# A nanobody against COQ7

The target was COQ7 from Pseudomonadota, a ubiquinone biosynthesis protein. The site combined its N-terminus, a helix-and-loop stretch with exposed hydrophobic and charged side chains, and a glycine-rich loop.

Target sequence: MVRELRSDHAGESGAVYIYKGITAVAHWRQDVELLAFARQHGDTETEHLRLIEDWLPAERRSRLLLPWRMAGWLTGALPALFGRRAVYGTIAAVETFVDVHYQQQIDHLRQHGGPAGLLPLLARCQVDEQHHRDEAAALAGHDSPWLLRWWCKVVSSGSAAAVVLARRV

Starting nanobody: QVQLQESGGGLVQPGGSLRLSCAASGSISSNDVRGWYRQAPGKQRELVAAITFRGTTDYADSVKGRFTISRDNAKNTVYLQMNSLKPEDTAVYYCTAFDFDRERDYWGQGTQVTVSS

Structure prediction before any mutation:
Amino acid sequence: MVRELRSDHAGESGAVYIYKGITAVAHWRQDVELLAFARQHGDTETEHLRLIEDWLPAERRSRLLLPWRMAGWLTGALPALFGRRAVYGTIAAVETFVDVHYQQQIDHLRQHGGPAGLLPLLARCQVDEQHHRDEAAALAGHDSPWLLRWWCKVVSSGSAAAVVLARRV
Amino acid sequence: QVQLQESGGGLVQPGGSLRLSCAASGSISSNDVRGWYRQAPGKQRELVAAITFRGTTDYADSVKGRFTISRDNAKNTVYLQMNSLKPEDTAVYYCTAFDFDRERDYWGQGTQVTVSS
Repeated sequence: MVRELRSDHAGESGAVYIYKGITAVAHWRQDVELLAFARQHGDTETEHLRLIEDWLPAERRSRLLLPWRMAGWLTGALPALFGRRAVYGTIAAVETFVDVHYQQQIDHLRQHGGPAGLLPLLARCQVDEQHHRDEAAALAGHDSPWLLRWWCKVVSSGSAAAVVLARRV
Repeated sequence: QVQLQESGGGLVQPGGSLRLSCAASGSISSNDVRGWYRQAPGKQRELVAAITFRGTTDYADSVKGRFTISRDNAKNTVYLQMNSLKPEDTAVYYCTAFDFDRERDYWGQGTQVTVSS
């Protein structure tokens, strides 16, 4: 349970920085639509982070938060250099992974129990992430360049590896 | 050895009030989540209220505005103030604690609350 919350906290911390990276590049490119997208989604991720921090003691948080934040910032900033479609595809891939991860934790809580009130918190976070996934996927469109598909595969694999590490550290 | 002891249950008329107490014996860390569940006959156990080590509270929709959870860390005790009681609130009420430092949960034995005219 603590391991799962630690990974959730690390993931939400990284997600906040994904949107900070997008914002930095979108501001530089003066892309108003992408700035609005990043602010709306970033505000939601910031709220998720605050909610998780109410349940996870500070001493149980990941010791690798700085690397997670840096990785998040780059995950947002790099695709933003190539435009909105690259960002939307990246976010759809990240949120797809995050949805599966939250579902696994919700299933674990239903079977084994845990801190009172945690199940509805995680379910609320999952619904928001599903909405973000669906919104980003719709904006990305169906026909992706093979480089974007490769990049999204790298991001998905990196997210899986990061969760494994964050659960332990 | 941590044990949770509920008290304050009983029979009360609709519209009445009860205050449940849950005292913990032994040492629970300052990093804990305390809560109340209830289970009516023939139904699944449901969350009633929770309170975190930071004081953040959460309530089931069916009890919002009527029940208040609070904690007294000096006495290692959690309270559930139940106002405007309804027959639907009739259940066995269990207190719980989850200790983040030990990664353990603890449950009380339960106390019966009956709301009937």

All structures and outcomes here were computed, and no affinity was measured. Numbering runs sequentially along each chain, not by an antibody scheme. Each trial mutated the working design, the best nanobody so far, and was compared with it.

## The hydrophobic patch and its charged rim

The first trial changed CDR3 phenylalanine 100 to aspartate. The ring had rested against the target's Val2, Leu5, Trp55, Pro57 and Pro115, with a backbone hydrogen bond to Arg60. Predicted binding was much weaker. No reliable complex emerged, probably because a carboxylate is costly to bury among nonpolar side chains.

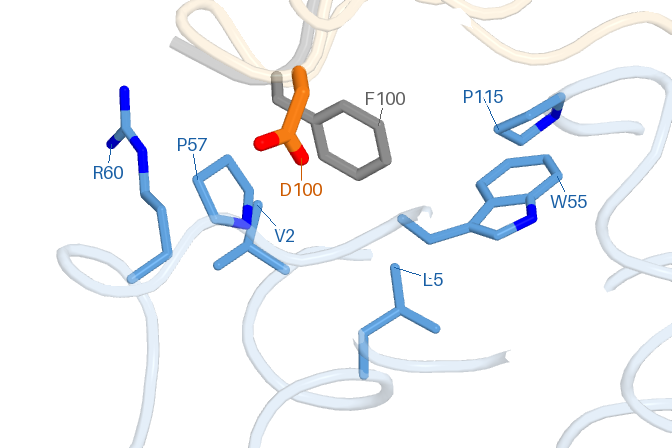
Phenylalanine 100 to aspartate beside target Trp55, Pro57 and Pro115, with the old side chain gray, the new one orange and target residues blue. In every panel, a dashed line is a polar contact in that particular model; the text goes by what most predictions agree on, which may be fewer bonds.

In CDR2, arginine 54 to tyrosine replaced a residue that formed a salt bridge with target Asp54 but sat near the like-charged Arg61. Predicted binding was essentially unchanged, and arginine stayed. Tyrosine still lay against Asp54, so losing the attraction may have been offset by losing the repulsion.

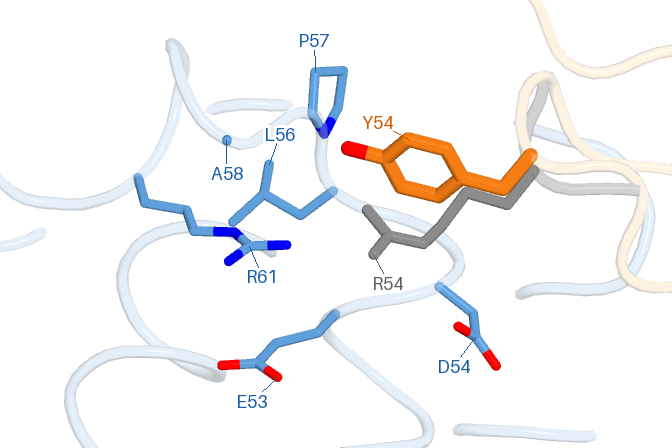
Arginine 54 to tyrosine near target Asp54 and Arg61.

The next trial combined threonine 52 to histidine, arginine 54 to phenylalanine, phenylalanine 98 to valine and aspartate 101 to asparagine. The old residues had met, respectively, the target's Trp55, Asp54, Met1 with Gly114 and Pro115, and Arg60. The result was a large predicted loss. Without a credible pose, no single mutation could be blamed.

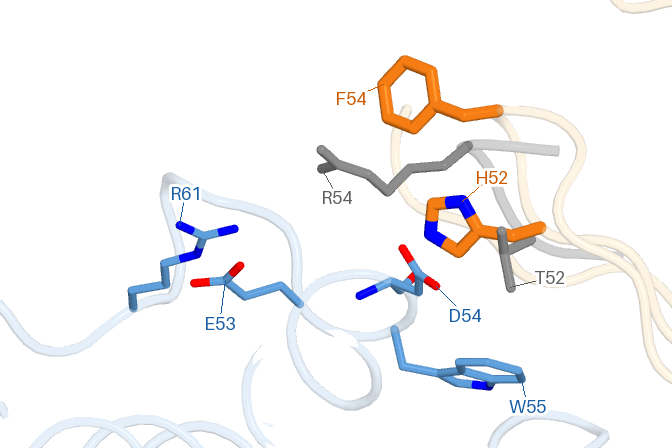
Arginine 54 to phenylalanine and threonine 52 to histidine, overlaid on the earlier pose near target Asp54 and Trp55.

Arginine 34 to methionine and aspartate 58 to leucine altered residues that only grazed the target, at Ala116 and at Gly117 and Pro120. With them came phenylalanine 98 to leucine and phenylalanine 100 to valine, at the hydrophobic patch. The set was expected to reduce affinity sharply. Docking became uncertain, perhaps because both CDR3 rings gave way to smaller side chains.

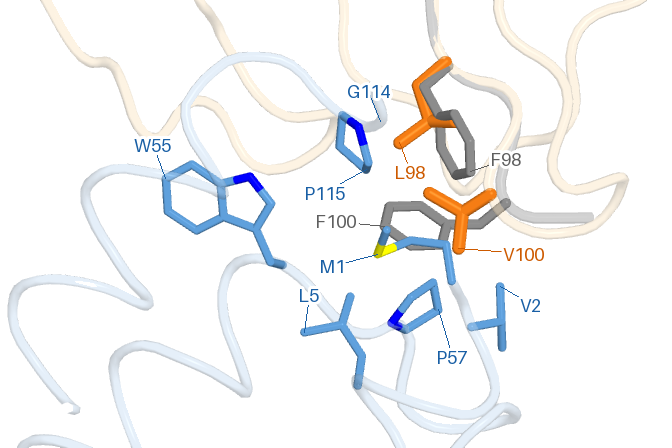
Phenylalanine 100 to valine and phenylalanine 98 to leucine, overlaid on the earlier pose near target Met1, Trp55 and Pro115.

## CDR1 and CDR2 around Trp55

Aspartate 32 to asparagine, valine 33 to isoleucine, threonine 52 to isoleucine and phenylalanine 53 to histidine were tried together. The binder's Asp32 had no lasting contact, Val33 touched target Pro115 and Ala116, and Thr52 and Phe53 leaned on Trp55, the latter also on Pro57. Predicted binding fell steeply. No dependable pose remained; the close fit around Trp55 may have been disturbed.

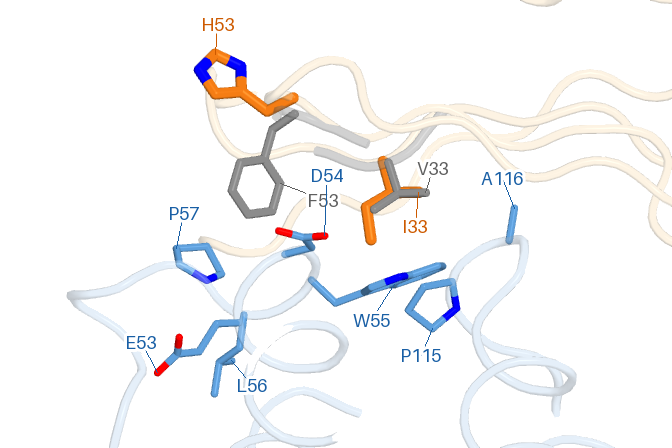
Valine 33 to isoleucine and phenylalanine 53 to histidine near target Trp55, Pro57 and Pro115.

Arginine 54 to tryptophan again removed the salt bridge to target Asp54. This brought a large predicted loss, with no settled complex. Since tyrosine had been tolerated, the bulk or shape of the indole was a likelier cause than the missing charge.

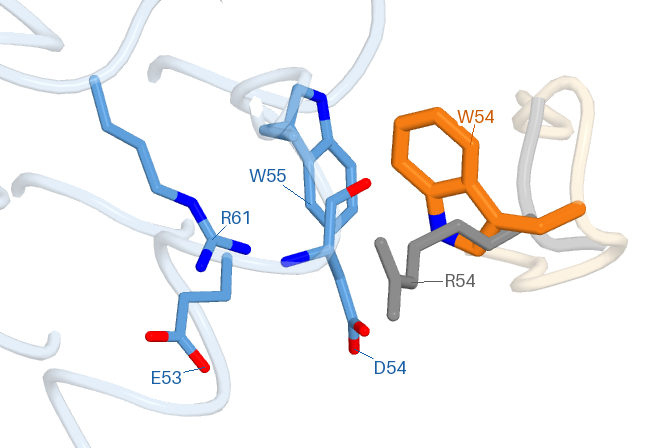
Arginine 54 to tryptophan, overlaid on the earlier pose near target Asp54 and Arg61.

Valine 33 to tyrosine enlarged the CDR1 side chain facing target Pro115 and Ala116. Predicted binding was far weaker. The nanobody could not be placed with confidence, suggesting too little room for a ring against that loop.

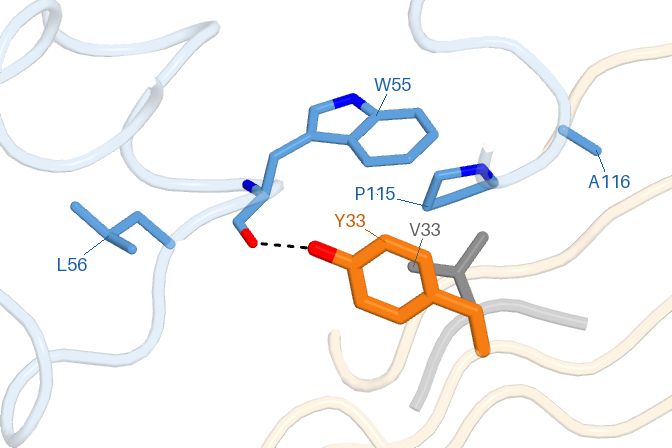
Valine 33 to tyrosine beside target Trp55, Pro115 and Ala116.

Aspartate 58 to glutamate lengthened a CDR2 residue that had only brushed target Gly117 and Pro120. The mutation was expected to enhance affinity and entered the working design. Glutamate lay against Trp55 and formed a salt bridge with Arg124, the extra methylene apparently supplying the necessary reach.

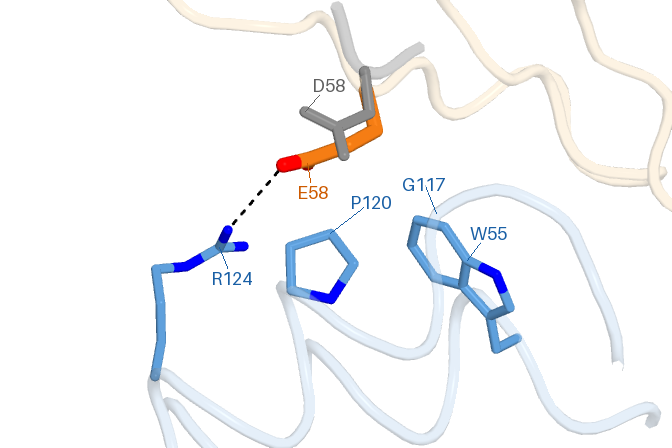
Aspartate 58 to glutamate near target Trp55, Pro120 and Arg124.

## Contacts with Pro57 and Pro115

Phenylalanine 100 to methionine replaced the ring lying among target Val2, Leu5, Trp55, Pro57 and Pro115. Predicted binding was stronger, and methionine was kept. It touched only Pro115, but the binder's Arg54 gained a hydrogen bond to the target's Leu56 backbone, and its Glu103 bonded to the backbone of Met1 and Val2. A flexible, still nonpolar side chain may have let the neighboring loops settle.

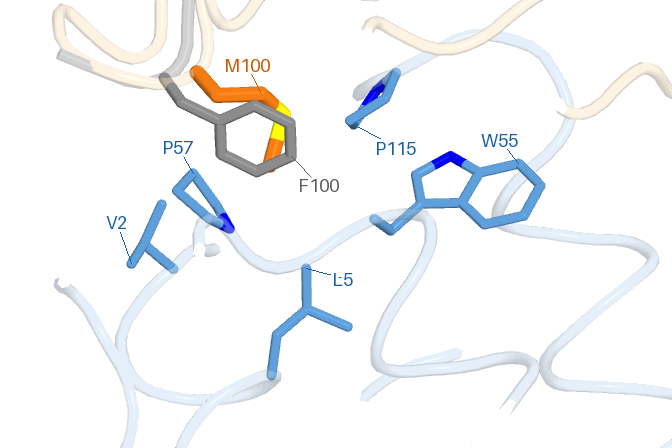
Phenylalanine 100 to methionine among target Val2, Trp55, Pro57 and Pro115.

Another trial joined phenylalanine 53 to leucine, arginine 54 to tyrosine, aspartate 101 to serine and glutamate 103 to leucine. Phe53 had covered target Trp55, Leu56 and Pro57, Arg54 had bonded to the backbone nearby, Asp101 had paired with Arg60, and Glu103 had held the N-terminus. A large predicted loss followed. No trustworthy pose survived, plausibly because several polar anchors went at once.

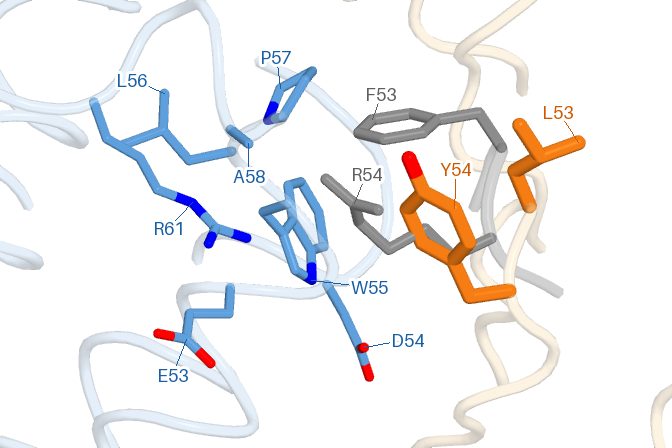
Arginine 54 to tyrosine and phenylalanine 53 to leucine near target Asp54, Trp55 and Pro57.

Phenylalanine 98 to methionine changed the CDR3 residue resting on target Gly114 and Pro115. Predicted binding was much weaker, and the complex was poorly defined. A flat ring probably suits this glycine-proline surface better than a flexible chain.

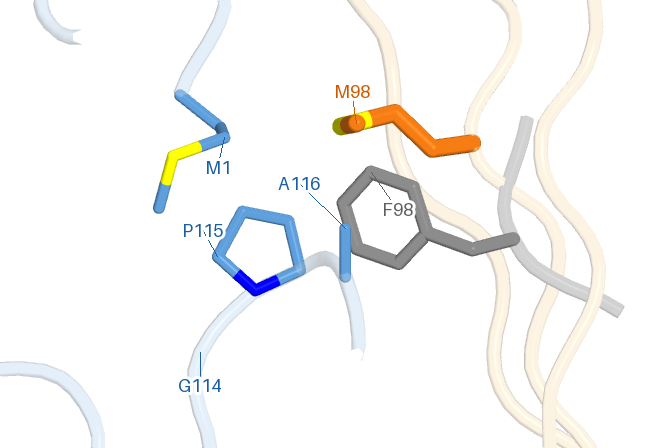
Phenylalanine 98 to methionine beside target Gly114 and Pro115.

Phenylalanine 53 to proline removed the ring over target Trp55, Leu56 and Pro57. This was expected to reduce affinity. Proline made no lasting contact, and hydrogen bonds from the binder's Asn31 to Glu59 and its Arg54 to Leu56 disappeared. Proline was probably too short and may have reshaped CDR2.

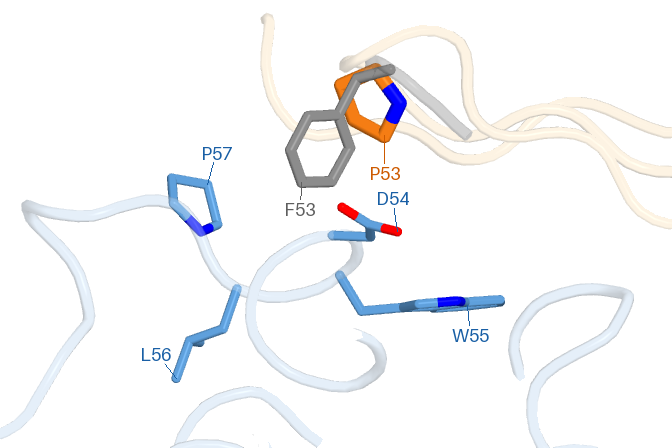
Phenylalanine 53 to proline near target Trp55, Leu56 and Pro57.

Phenylalanine 98 to tyrosine added a hydroxyl to the ring on target Gly114 and Pro115. Predicted binding held about level, so phenylalanine remained. Tyrosine made the same contacts, consistent with the ring being what mattered.

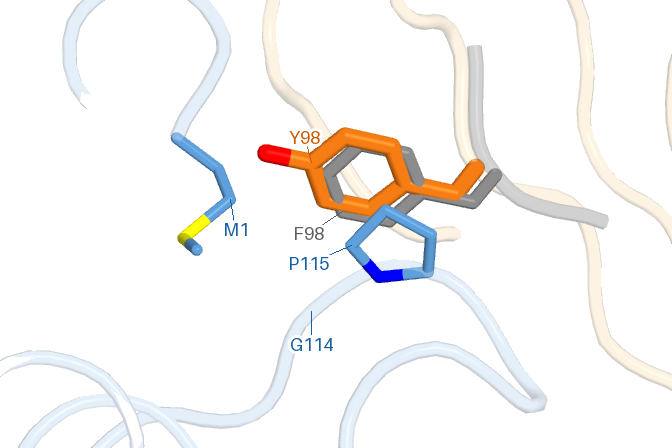
Phenylalanine 98 to tyrosine beside target Gly114 and Pro115.

## The Asp54 segment and the N-terminus

Threonine 52 to methionine lengthened a small CDR2 residue against target Trp55. The predicted loss was large. Methionine still touched Trp55, and some packing appeared elsewhere, but the hydrogen bonds from the binder's Asn31 and Arg54 were lost. The longer chain may have nudged CDR2 out of position.

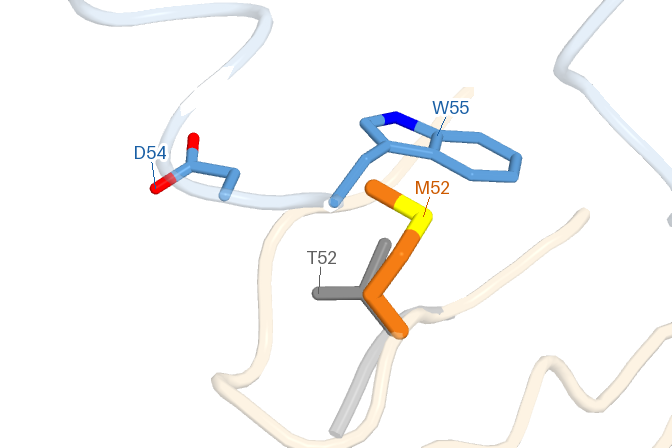
Threonine 52 to methionine beside target Asp54 and Trp55.

The following trial combined aspartate 32 to asparagine, phenylalanine 53 to tyrosine, glutamate 103 to aspartate and aspartate 105 to leucine. Neither aspartate had steadily touched the target, while Phe53 covered Trp55 through Pro57 and Glu103 held Met1 and Val2. Together they gave a predicted gain and were carried forward.

Tyr53 retained the packing and added hydrogen bonds to the backbone of target Glu53 and Leu56. Asp103 kept the N-terminal bonds, Leu105 reached Gly113, and Asn32 remained uninvolved. The binder's Thr52 bonded to the backbone of target Asp54, and its Arg54 traded the Leu56 bond for a salt bridge with that aspartate. The tyrosine hydroxyl was a plausible contributor, though it was never tested alone.

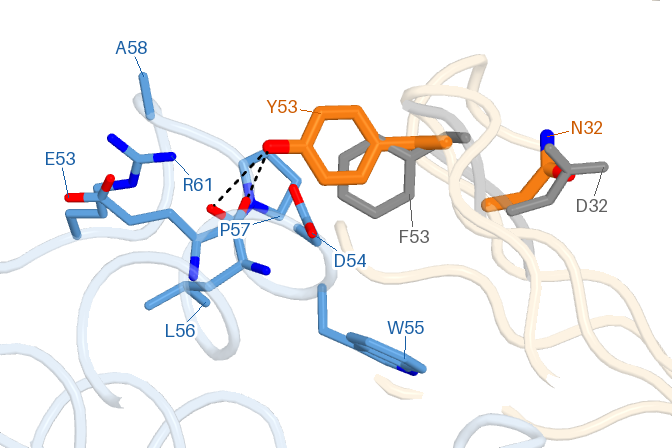
Phenylalanine 53 to tyrosine and aspartate 32 to asparagine, with target Glu53 through Ala58.

Threonine 52 to asparagine, tyrosine 53 to histidine and arginine 54 to isoleucine altered the CDR2 residues gripping target Glu53 through Pro57, while leucine 105 to asparagine changed the contact with Gly113. Predicted binding was weaker. Asn52 kept its backbone bond but left Trp55, His53 touched only Pro57, Ile54 lay against Asp54 without a salt bridge, and Asn105 merely grazed Gly114. The looser CDR2 grip was a likely cause.

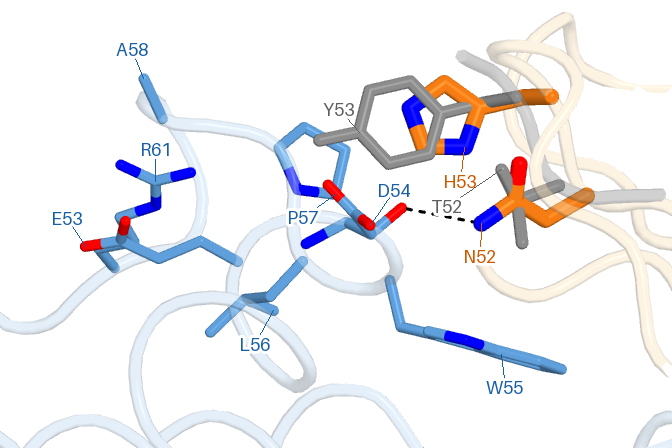
Tyrosine 53 to histidine and threonine 52 to asparagine near target Asp54, Trp55 and Pro57.

Arginine 54 to threonine and threonine 56 to serine changed two partners of target Asp54. They came with phenylalanine 98 to tyrosine, on Gly114 and Pro115, and aspartate 103 to asparagine, at Met1 and Val2. The combination was expected to reduce affinity. Thr54 and Ser56 both hydrogen-bonded to Asp54 and Tyr98 added Met1, but the salt bridge went, Asn103 let go of Val2, and Leu105 left Gly113. These losses may have outweighed the new contacts.

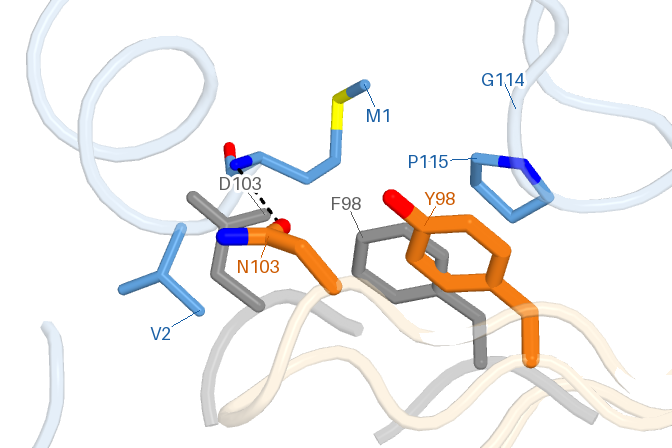
Phenylalanine 98 to tyrosine and aspartate 103 to asparagine near target Met1, Val2, Gly114 and Pro115.

## The whole interface

The best design carried Asn32, Tyr53, Glu58, Met100, Asp103 and Leu105. Its predicted binding was far stronger than that of the starting nanobody, although confidence in the modelled interface was only moderate.

Final nanobody: QVQLQESGGGLVQPGGSLRLSCAASGSISSNNVRGWYRQAPGKQRELVAAITYRGTTEYADSVKGRFTISRDNAKNTVYLQMNSLKPEDTAVYYCTAFDMDRDRLYWGQGTQVTVSS

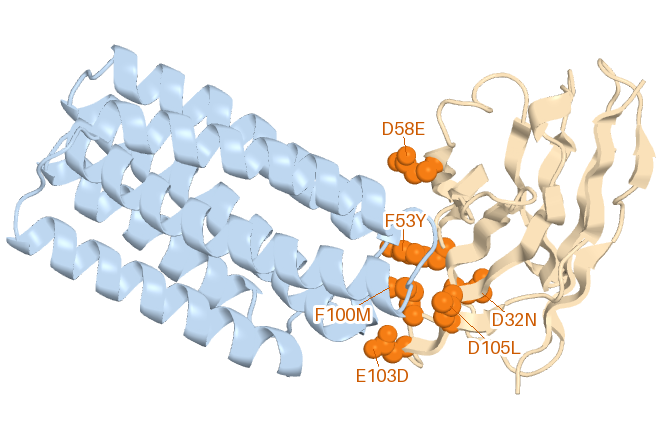
The final complex, with the target pale blue, the binder pale orange and side chains that differ from the start as orange spheres.

Against the target's Glu53 to Pro57 segment, the predictions favored a small residue at binder position 52, as threonine was, and an aromatic at 53, with tyrosine also able to bond to the backbone. Position 54 accepted arginine or, in the starting design, tyrosine. Glutamate at 58 was long enough to reach the target's Arg124.

Around the target's Pro115, they favored a compact valine at 33, an aromatic ring at 98 and a flexible nonpolar methionine at 100. The best design also kept acidic residues at 101 and 103, facing target Arg60 and the N-terminus, and leucine at 105 against Gly113, though these positions were varied only in combinations.

The substitutions to avoid, according to the predictions, were added bulk such as tyrosine at 33, methionine at 52 or tryptophan at 54, loss of the ring at 53 or 98, and a negative charge at 100.